The target is a bacterial BrnT family toxin: MATWDEAKRRRNIKDHGLDFAGCEAIWDNFTITREDIRHAYGEKRLVTFGILEGDAVVMVHTERRAGPHIISLRKAEKHEARYYFKVAKDYFK

The starting binder is a nanobody, numbered sequentially along its chain: QLQLVESGGGLVQAGGSMRLSCAASRNVRGYVVGWHRQAPGKQRELVAKIWIIFTDYADSVKGRFTISRDNTKNTVYLQMNSLKVEDTAVYYCAAWLPNRTETYWGQGTQVTVSS

Predicted complex (target, then binder):
Amino acid sequence: MATWDEAKRRRNIKDHGLDFAGCEAIWDNFTITREDIRHAYGEKRLVTFGILEGDAVVMVHTERRAGPHIISLRKAEKHEARYYFKVAKDYFK
Amino acid sequence: QLQLVESGGGLVQAGGSMRLSCAASRNVRGYVVGWHRQAPGKQRELVAKIWIIFTDYADSVKGRFTISRDNTKNTVYLQMNSLKVEDTAVYYCAAWLPNRTETYWGQGTQVTVSS
């Protein structure tokens, strides 16, 4: 079960037009997850590339016992979408 | 729940063309949508599938069939050209999410190719 800070959810809608509610659907399609080594303090942060509603998205989250804790969610930039689909194409075949 | 309804089947002469439609009850962006067919006495086989912008085809239909989608209508199409008698089958639309096991099926539409 995904969790989040409600204030961050509201800012994410304002800043990126994407709601954290429903984001667990990202794992219904192929995902690429990496550790965010730029975040050196606190909980380990993960960056997940995936699909929501047919659009490539980038989600930053941490792992918690109850499931992922969502920090941000945005549409992928062109180079990120290209990367995702290059890898995902082989998964589809 | 996702419902799929096929249409466009019927009788066609060999060498002819036909377009099948699969109307989805809601947005299927992100789903793999596939056309399967089952001829009498044979197992159901996938003939074409589409995911996002990627398509794949069975060898038996490659070059003759084209799958496409119109997301504004929640509809996936199968354009069938250069039809052969062996293309005679019931054609089923199916949709699934890659990491889920559940597959949603339509009722099927009959395609009969006469010589």

Every structure and outcome here is a computer prediction, with nothing measured in the lab.

With Trp51Met, the binder may well hold the target less avidly. In the starting design, this CDR2 tryptophan hydrogen-bonds to the target's Asn29 and lies against its Ala88 and Phe92. The mutant cannot be placed reliably, so we can only infer that methionine is a poor substitute for the broad ring and its hydrogen-bond donor. The starting design remains our best so far, the incumbent.

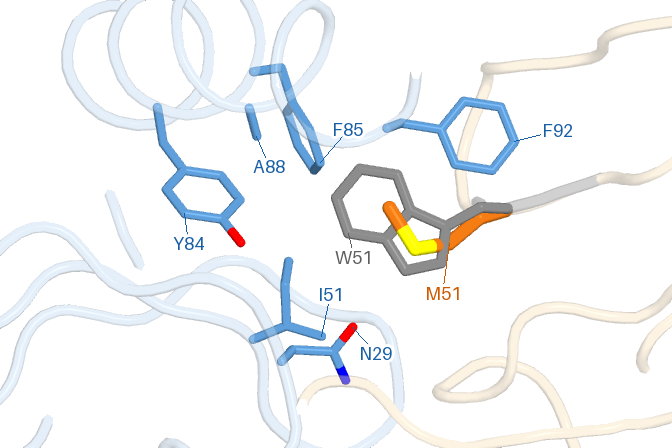
Trp51Met is laid onto the earlier pose, with the old side chain gray, the new one orange, and target Asn29, Ile51, Tyr84, Phe85, Ala88 and Phe92 blue. These views use one predicted model apiece and draw its polar contacts as dashes; the description keeps to bonds found in a majority of the models.

After Pro98Met in CDR3, the binder is predicted to show a large gain in affinity over the incumbent. Proline simply rests against the target's Asn29. Methionine makes a backbone-to-backbone hydrogen bond with target Asp28 and reaches target Phe92. Proline has neither a backbone NH nor a long side chain, so both features plausibly help. This mutant becomes the incumbent.

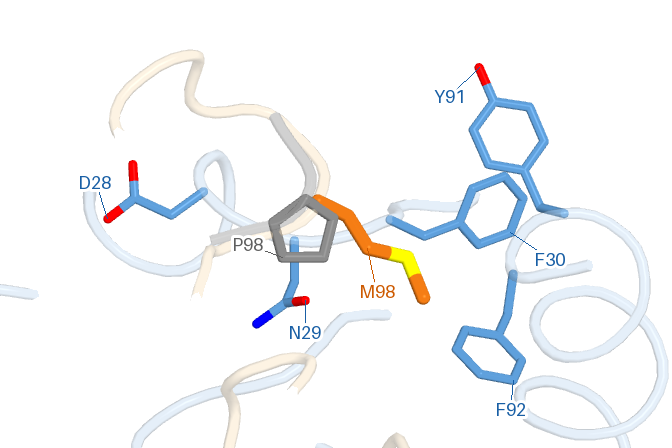
Pro98Met is shown with target Asp28, Asn29 and Phe92.

Arg29Lys, when placed in the incumbent, leaves predicted binding about where it was. The CDR1 arginine forms a salt bridge with target Asp55 and a hydrogen bond to the backbone of target Glu53, while lysine merely leans on Glu53. Those polar contacts apparently add little, and we stay with arginine.

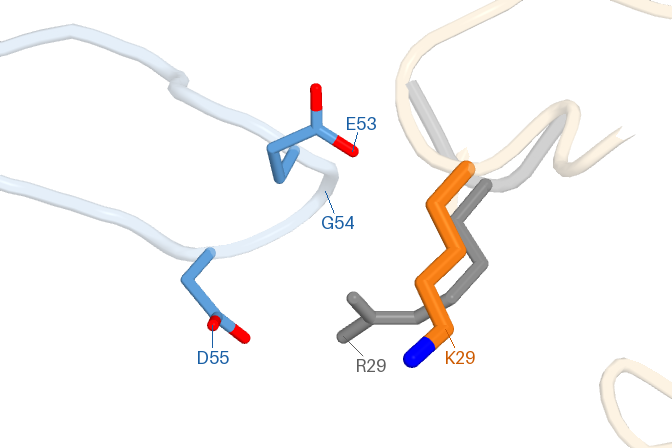
Arg29Lys appears beside target Glu53, Gly54 and Asp55.

Binding under Arg29Lys/Ile52Thr is predicted to be impaired. Lysine now only grazes the target. Threonine in CDR2 still meets target Phe85, but the binder's Val32 loses target Phe92 and its Trp51 loses Phe85. Since the lysine alone is tolerated, suspicion falls on putting a polar hydroxyl against an aromatic surface. Neither mutation is kept.

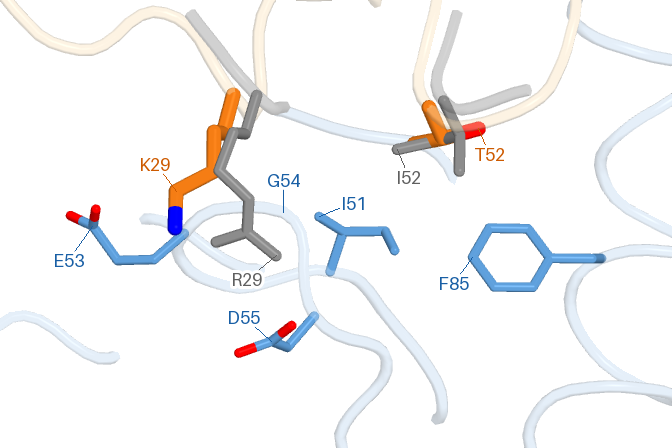
Arg29Lys/Ile52Thr is drawn with target Glu53, Gly54, Asp55 and Phe85.

With Gly30Arg in CDR1, we expect the binder to bind less avidly. Arginine keeps glycine's backbone hydrogen bond to target Asn29 and adds salt bridges to target Asp28 and Glu53. But the binder's Trp51 loses its hydrogen bond to Asn29 and its contact with target Phe85. The bulky newcomer may disturb its neighbors more than the charges repay, so glycine stays.

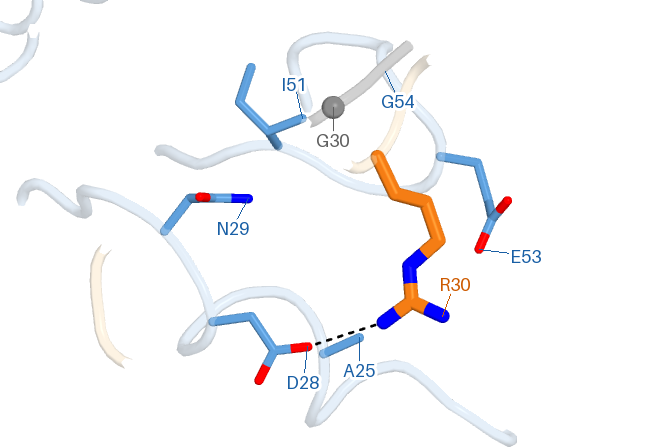
Gly30Arg is shown among target Asp28, Asn29 and Glu53.

After Val32Thr, the binder is predicted to show a large loss in affinity. This CDR1 valine sits against target Phe92. Threonine, nearly the same shape, scarcely reaches that ring, and the binder's Met98 loses it too. Trading a methyl for a hydroxyl probably spoils a nonpolar cluster, and we keep valine.

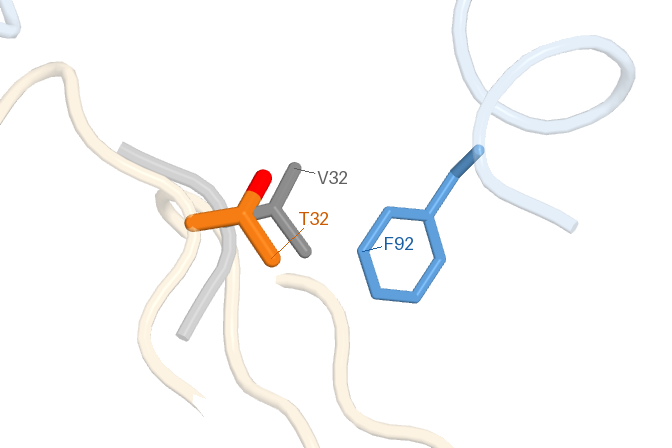
Val32Thr is drawn next to target Phe92.

Ile50Tyr/Phe54Tyr, when placed in the incumbent's CDR2, leaves computed binding essentially unchanged. Position 50 only brushes target Phe92 with either residue. Tyr54 retains phenylalanine's contacts with target Phe85, Lys89 and Phe92, and adds a hydrogen bond to the Phe85 backbone. That bond may only repay the cost of taking the hydroxyl out of water. The incumbent stands.

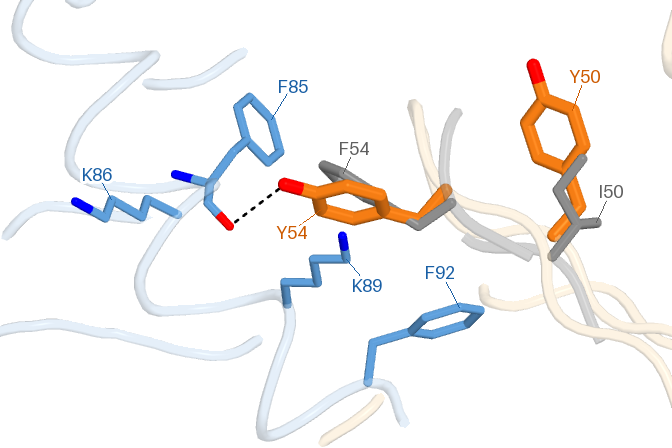
Ile50Tyr/Phe54Tyr appears with target Phe85, Lys89 and Phe92.

Predicted binding under Arg29Gly/Asn99Leu is severely impaired. Glycine gives up arginine's bonds to target Glu53 and Asp55. In CDR3, leucine keeps the backbone pairing with target Asp28 but cannot make asparagine's hydrogen bonds to the backbone of target Trp27 and Asn29. Lysine at 29 sheds the arginine's bonds harmlessly, which points toward position 99, though glycine could also loosen CDR1. Both are dropped.

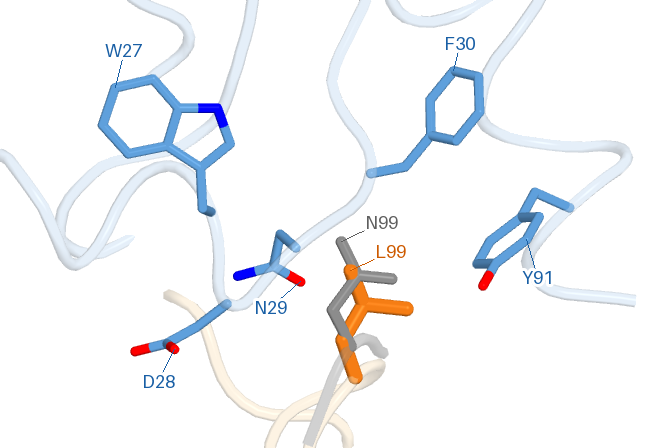
Asn99Leu is shown with target Trp27, Asp28, Asn29 and Tyr91.

With Gly30Ser/Ile52Val, the binder may well bind more avidly, according to the prediction. Serine keeps the backbone bond to target Asn29 and adds hydrogen bonds to the backbone of target Glu53 and Gly54. Valine holds on to target Phe85 and also meets target Ile51. The binder's Arg29 loses its salt bridge, and its Val32 slips off target Phe92. A small polar residue and a compact nonpolar one each seem suited to their surroundings, but we cannot divide the credit. Both enter the incumbent.

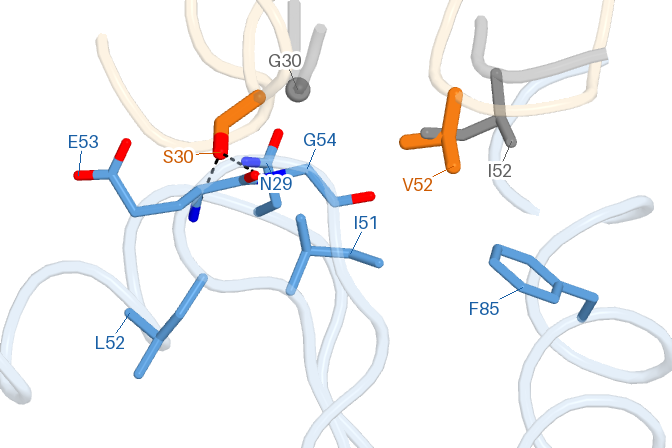
Gly30Ser/Ile52Val is drawn with target Asn29, Ile51, Glu53, Gly54 and Phe85.

After Trp51Ser/Asn99Leu, we expect a steep loss in affinity relative to the incumbent. Tryptophan by now touches the target's Asn29, Ile51, Tyr84, Ala88 and Phe92, whereas serine finds no lasting partner. Leucine again forfeits asparagine's side-chain hydrogen bonds to the target backbone. Either loss could be costly, and neither mutation goes forward.

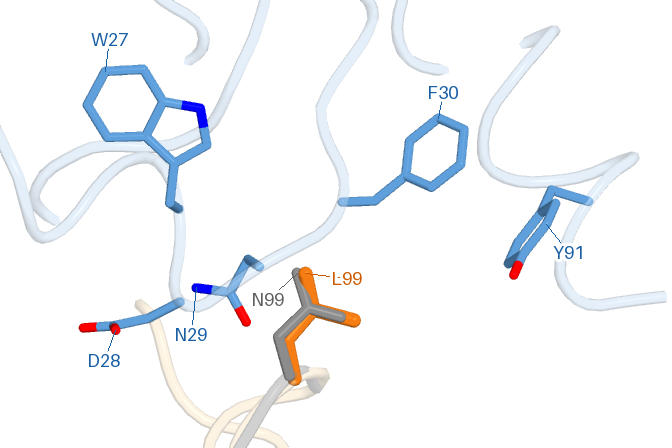
Asn99Leu appears beside target Trp27, Asp28 and Asn29.

Ser30Gly/Leu97Ile, when placed in the incumbent, shifts predicted binding sharply for the worse. It removes the serine hydroxyl that bonds to target Glu53 and Gly54, and reshapes the CDR3 side chain resting on target Asp28. No trustworthy complex emerges, and earlier designs manage with glycine at 30, so the contacts don't explain a drop this large. We keep the incumbent.

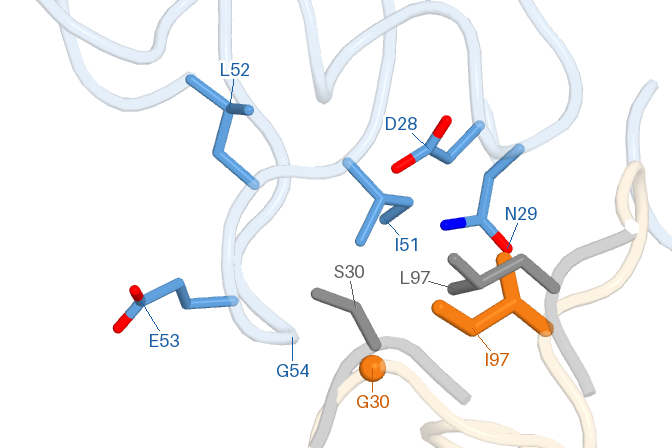
Ser30Gly/Leu97Ile is shown with target Asp28, Asn29, Glu53 and Gly54.

Binding under Trp51Met, now made in the current incumbent, is predicted to be impaired. Methionine still touches target Asn29 and Phe92, but lacks tryptophan's hydrogen bond to Asn29 and its reach to target Ile51, Tyr84 and Ala88. A slender chain apparently cannot cover what the double ring covers. Tryptophan stays.

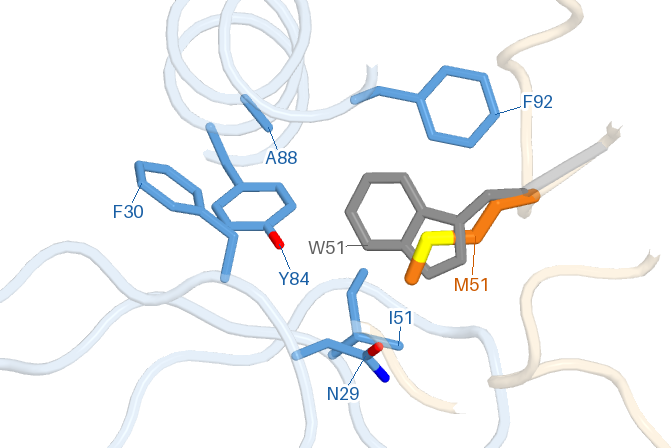
Trp51Met is drawn among target Asn29, Ile51, Tyr84, Ala88 and Phe92.

With Met98Tyr, the binder is expected to bind less avidly. Tyrosine preserves the backbone pairing with target Asp28 and gains a hydrogen bond to the backbone of target Tyr91. However, it loses methionine's contact with target Phe92 and the backbone bond to target Asn29. A flexible chain probably fits here better than a rigid ring, and we retain methionine.

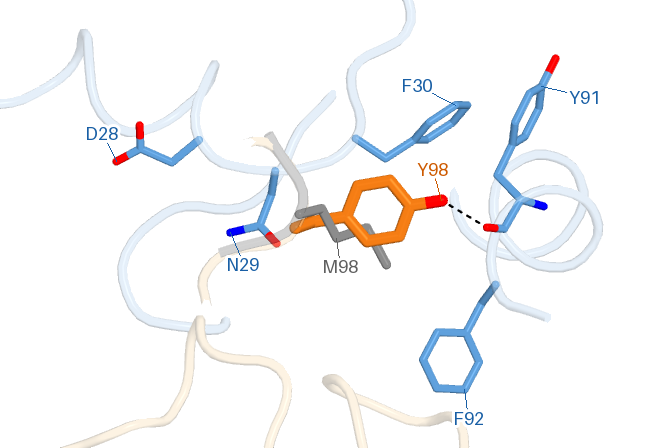
Met98Tyr appears with target Asp28, Asn29, Phe30, Tyr91 and Phe92.

After Trp51Ile/Phe54Ile, modelled affinity falls far below the incumbent's. The isoleucine replacing tryptophan makes no consistent contact. The one replacing phenylalanine keeps target Phe92 but loses target Phe85 and Lys89, and the whole binder shifts position. Nonpolar character alone seems insufficient without the matching size and shape. The pair is discarded.

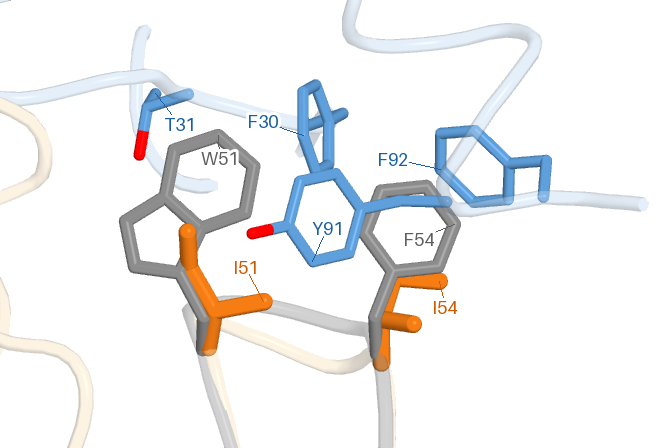
Trp51Ile/Phe54Ile is shown with the old binder laid onto the new pose, near target Phe30, Thr31, Tyr91 and Phe92.

Phe54Leu/Thr101Pro, when placed in the incumbent, favorably shifts predicted binding. Leucine keeps the ring's contacts with target Phe85, Lys89 and Phe92, and takes over target Ala88 from the binder's Trp51. The binder's Val32 also regains Phe92. Position 101 has no stable contact before or after, though proline might stiffen CDR3. Either mutation could be responsible, and both are carried forward.

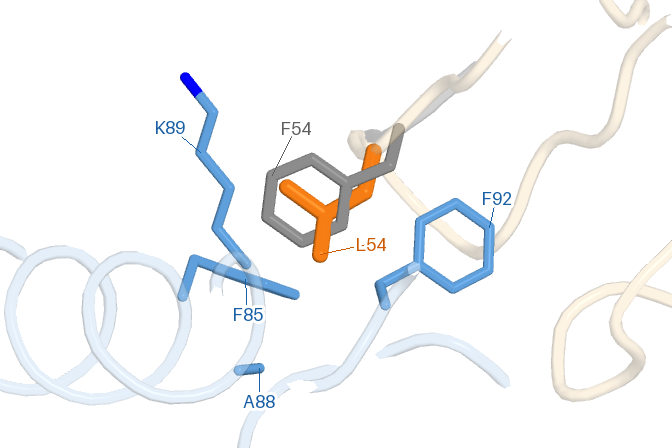
Phe54Leu is drawn against target Phe85, Ala88, Lys89 and Phe92.

Computed binding under Met98Val/Arg100Ser is impaired. Valine keeps the backbone pairing with target Asp28, but loses the backbone bond to target Asn29 and falls short of target Phe30 and Phe92. Serine hardly meets Asp28, where arginine had rested. Lost reach in CDR3 is a likely cause, at either position or both, so the incumbent holds.

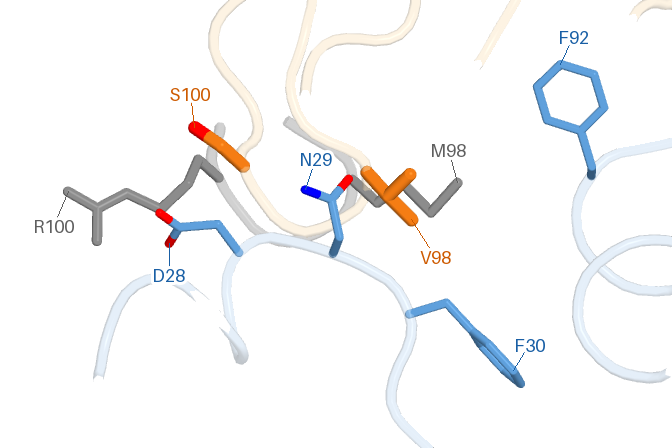
Met98Val/Arg100Ser appears with target Asp28, Asn29, Phe30 and Phe92.

With Leu97Gln, the binder is predicted to bind much as before. Glutamine lies against target Asp28 as leucine does, and adds a hydrogen bond to target Asn29 with no evident benefit. This spot seems to accept a polar side chain as readily as a nonpolar one. Leucine remains.

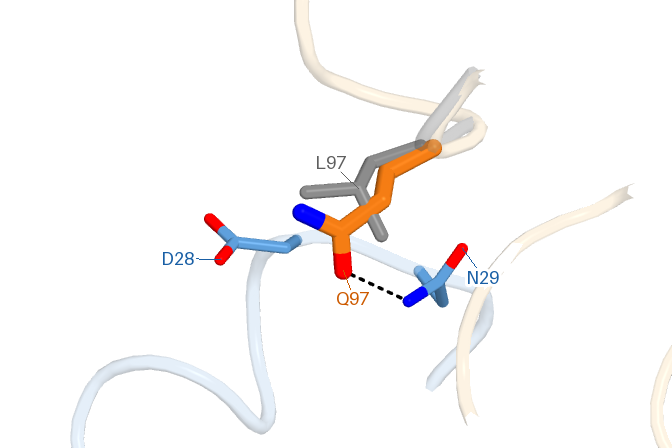
Leu97Gln is shown beside target Asp28 and Asn29.

The best design overall, predicted to bind far better than the start, carries Gly30Ser/Ile52Val/Phe54Leu/Pro98Met/Thr101Pro: QLQLVESGGGLVQAGGSMRLSCAASRNVRSYVVGWHRQAPGKQRELVAKIWVILTDYADSVKGRFTISRDNTKNTVYLQMNSLKVEDTAVYYCAAWLMNRPETYWGQGTQVTVSS

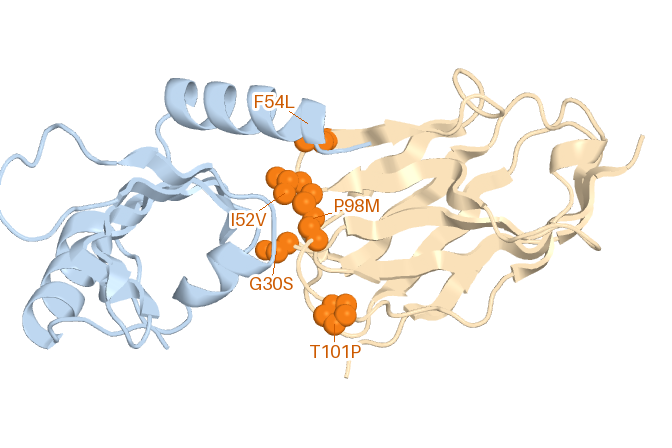
The whole final complex shows the target in pale blue and the binder in pale orange, with side chains that differ from the start as orange spheres.

So what does this target want from a binder? First, the predictions favor nonpolar cover for its Ile51, Tyr84, Phe85, Ala88 and Phe92. On the binder, that means a broad tryptophan at 51, valine at 32, and an aliphatic residue such as valine at 52. Position 54 accepts an aromatic ring or leucine, with leucine tested only alongside proline at 101.

Second, they favor hydrogen bonds to the target's backbone. The binder's Met98 and Asn99 engage the target from Trp27 to Asn29, and methionine is the only residue tried at 98 that also reaches target Phe92. A small serine at binder position 30, introduced together with Val52, bonds to the target loop at Glu53 and Gly54.

The predictions tolerate lysine at binder position 29 and glutamine at 97. They disfavor shrinking the binder's Trp51, putting threonine at 32, crowding position 30 with arginine, or using proline or tyrosine at 98. Judging from paired mutations only, threonine at 52, valine at 98 and leucine at 99 are also best avoided. Above all, they give no reason to trade close nonpolar packing for an extra salt bridge or hydrogen bond.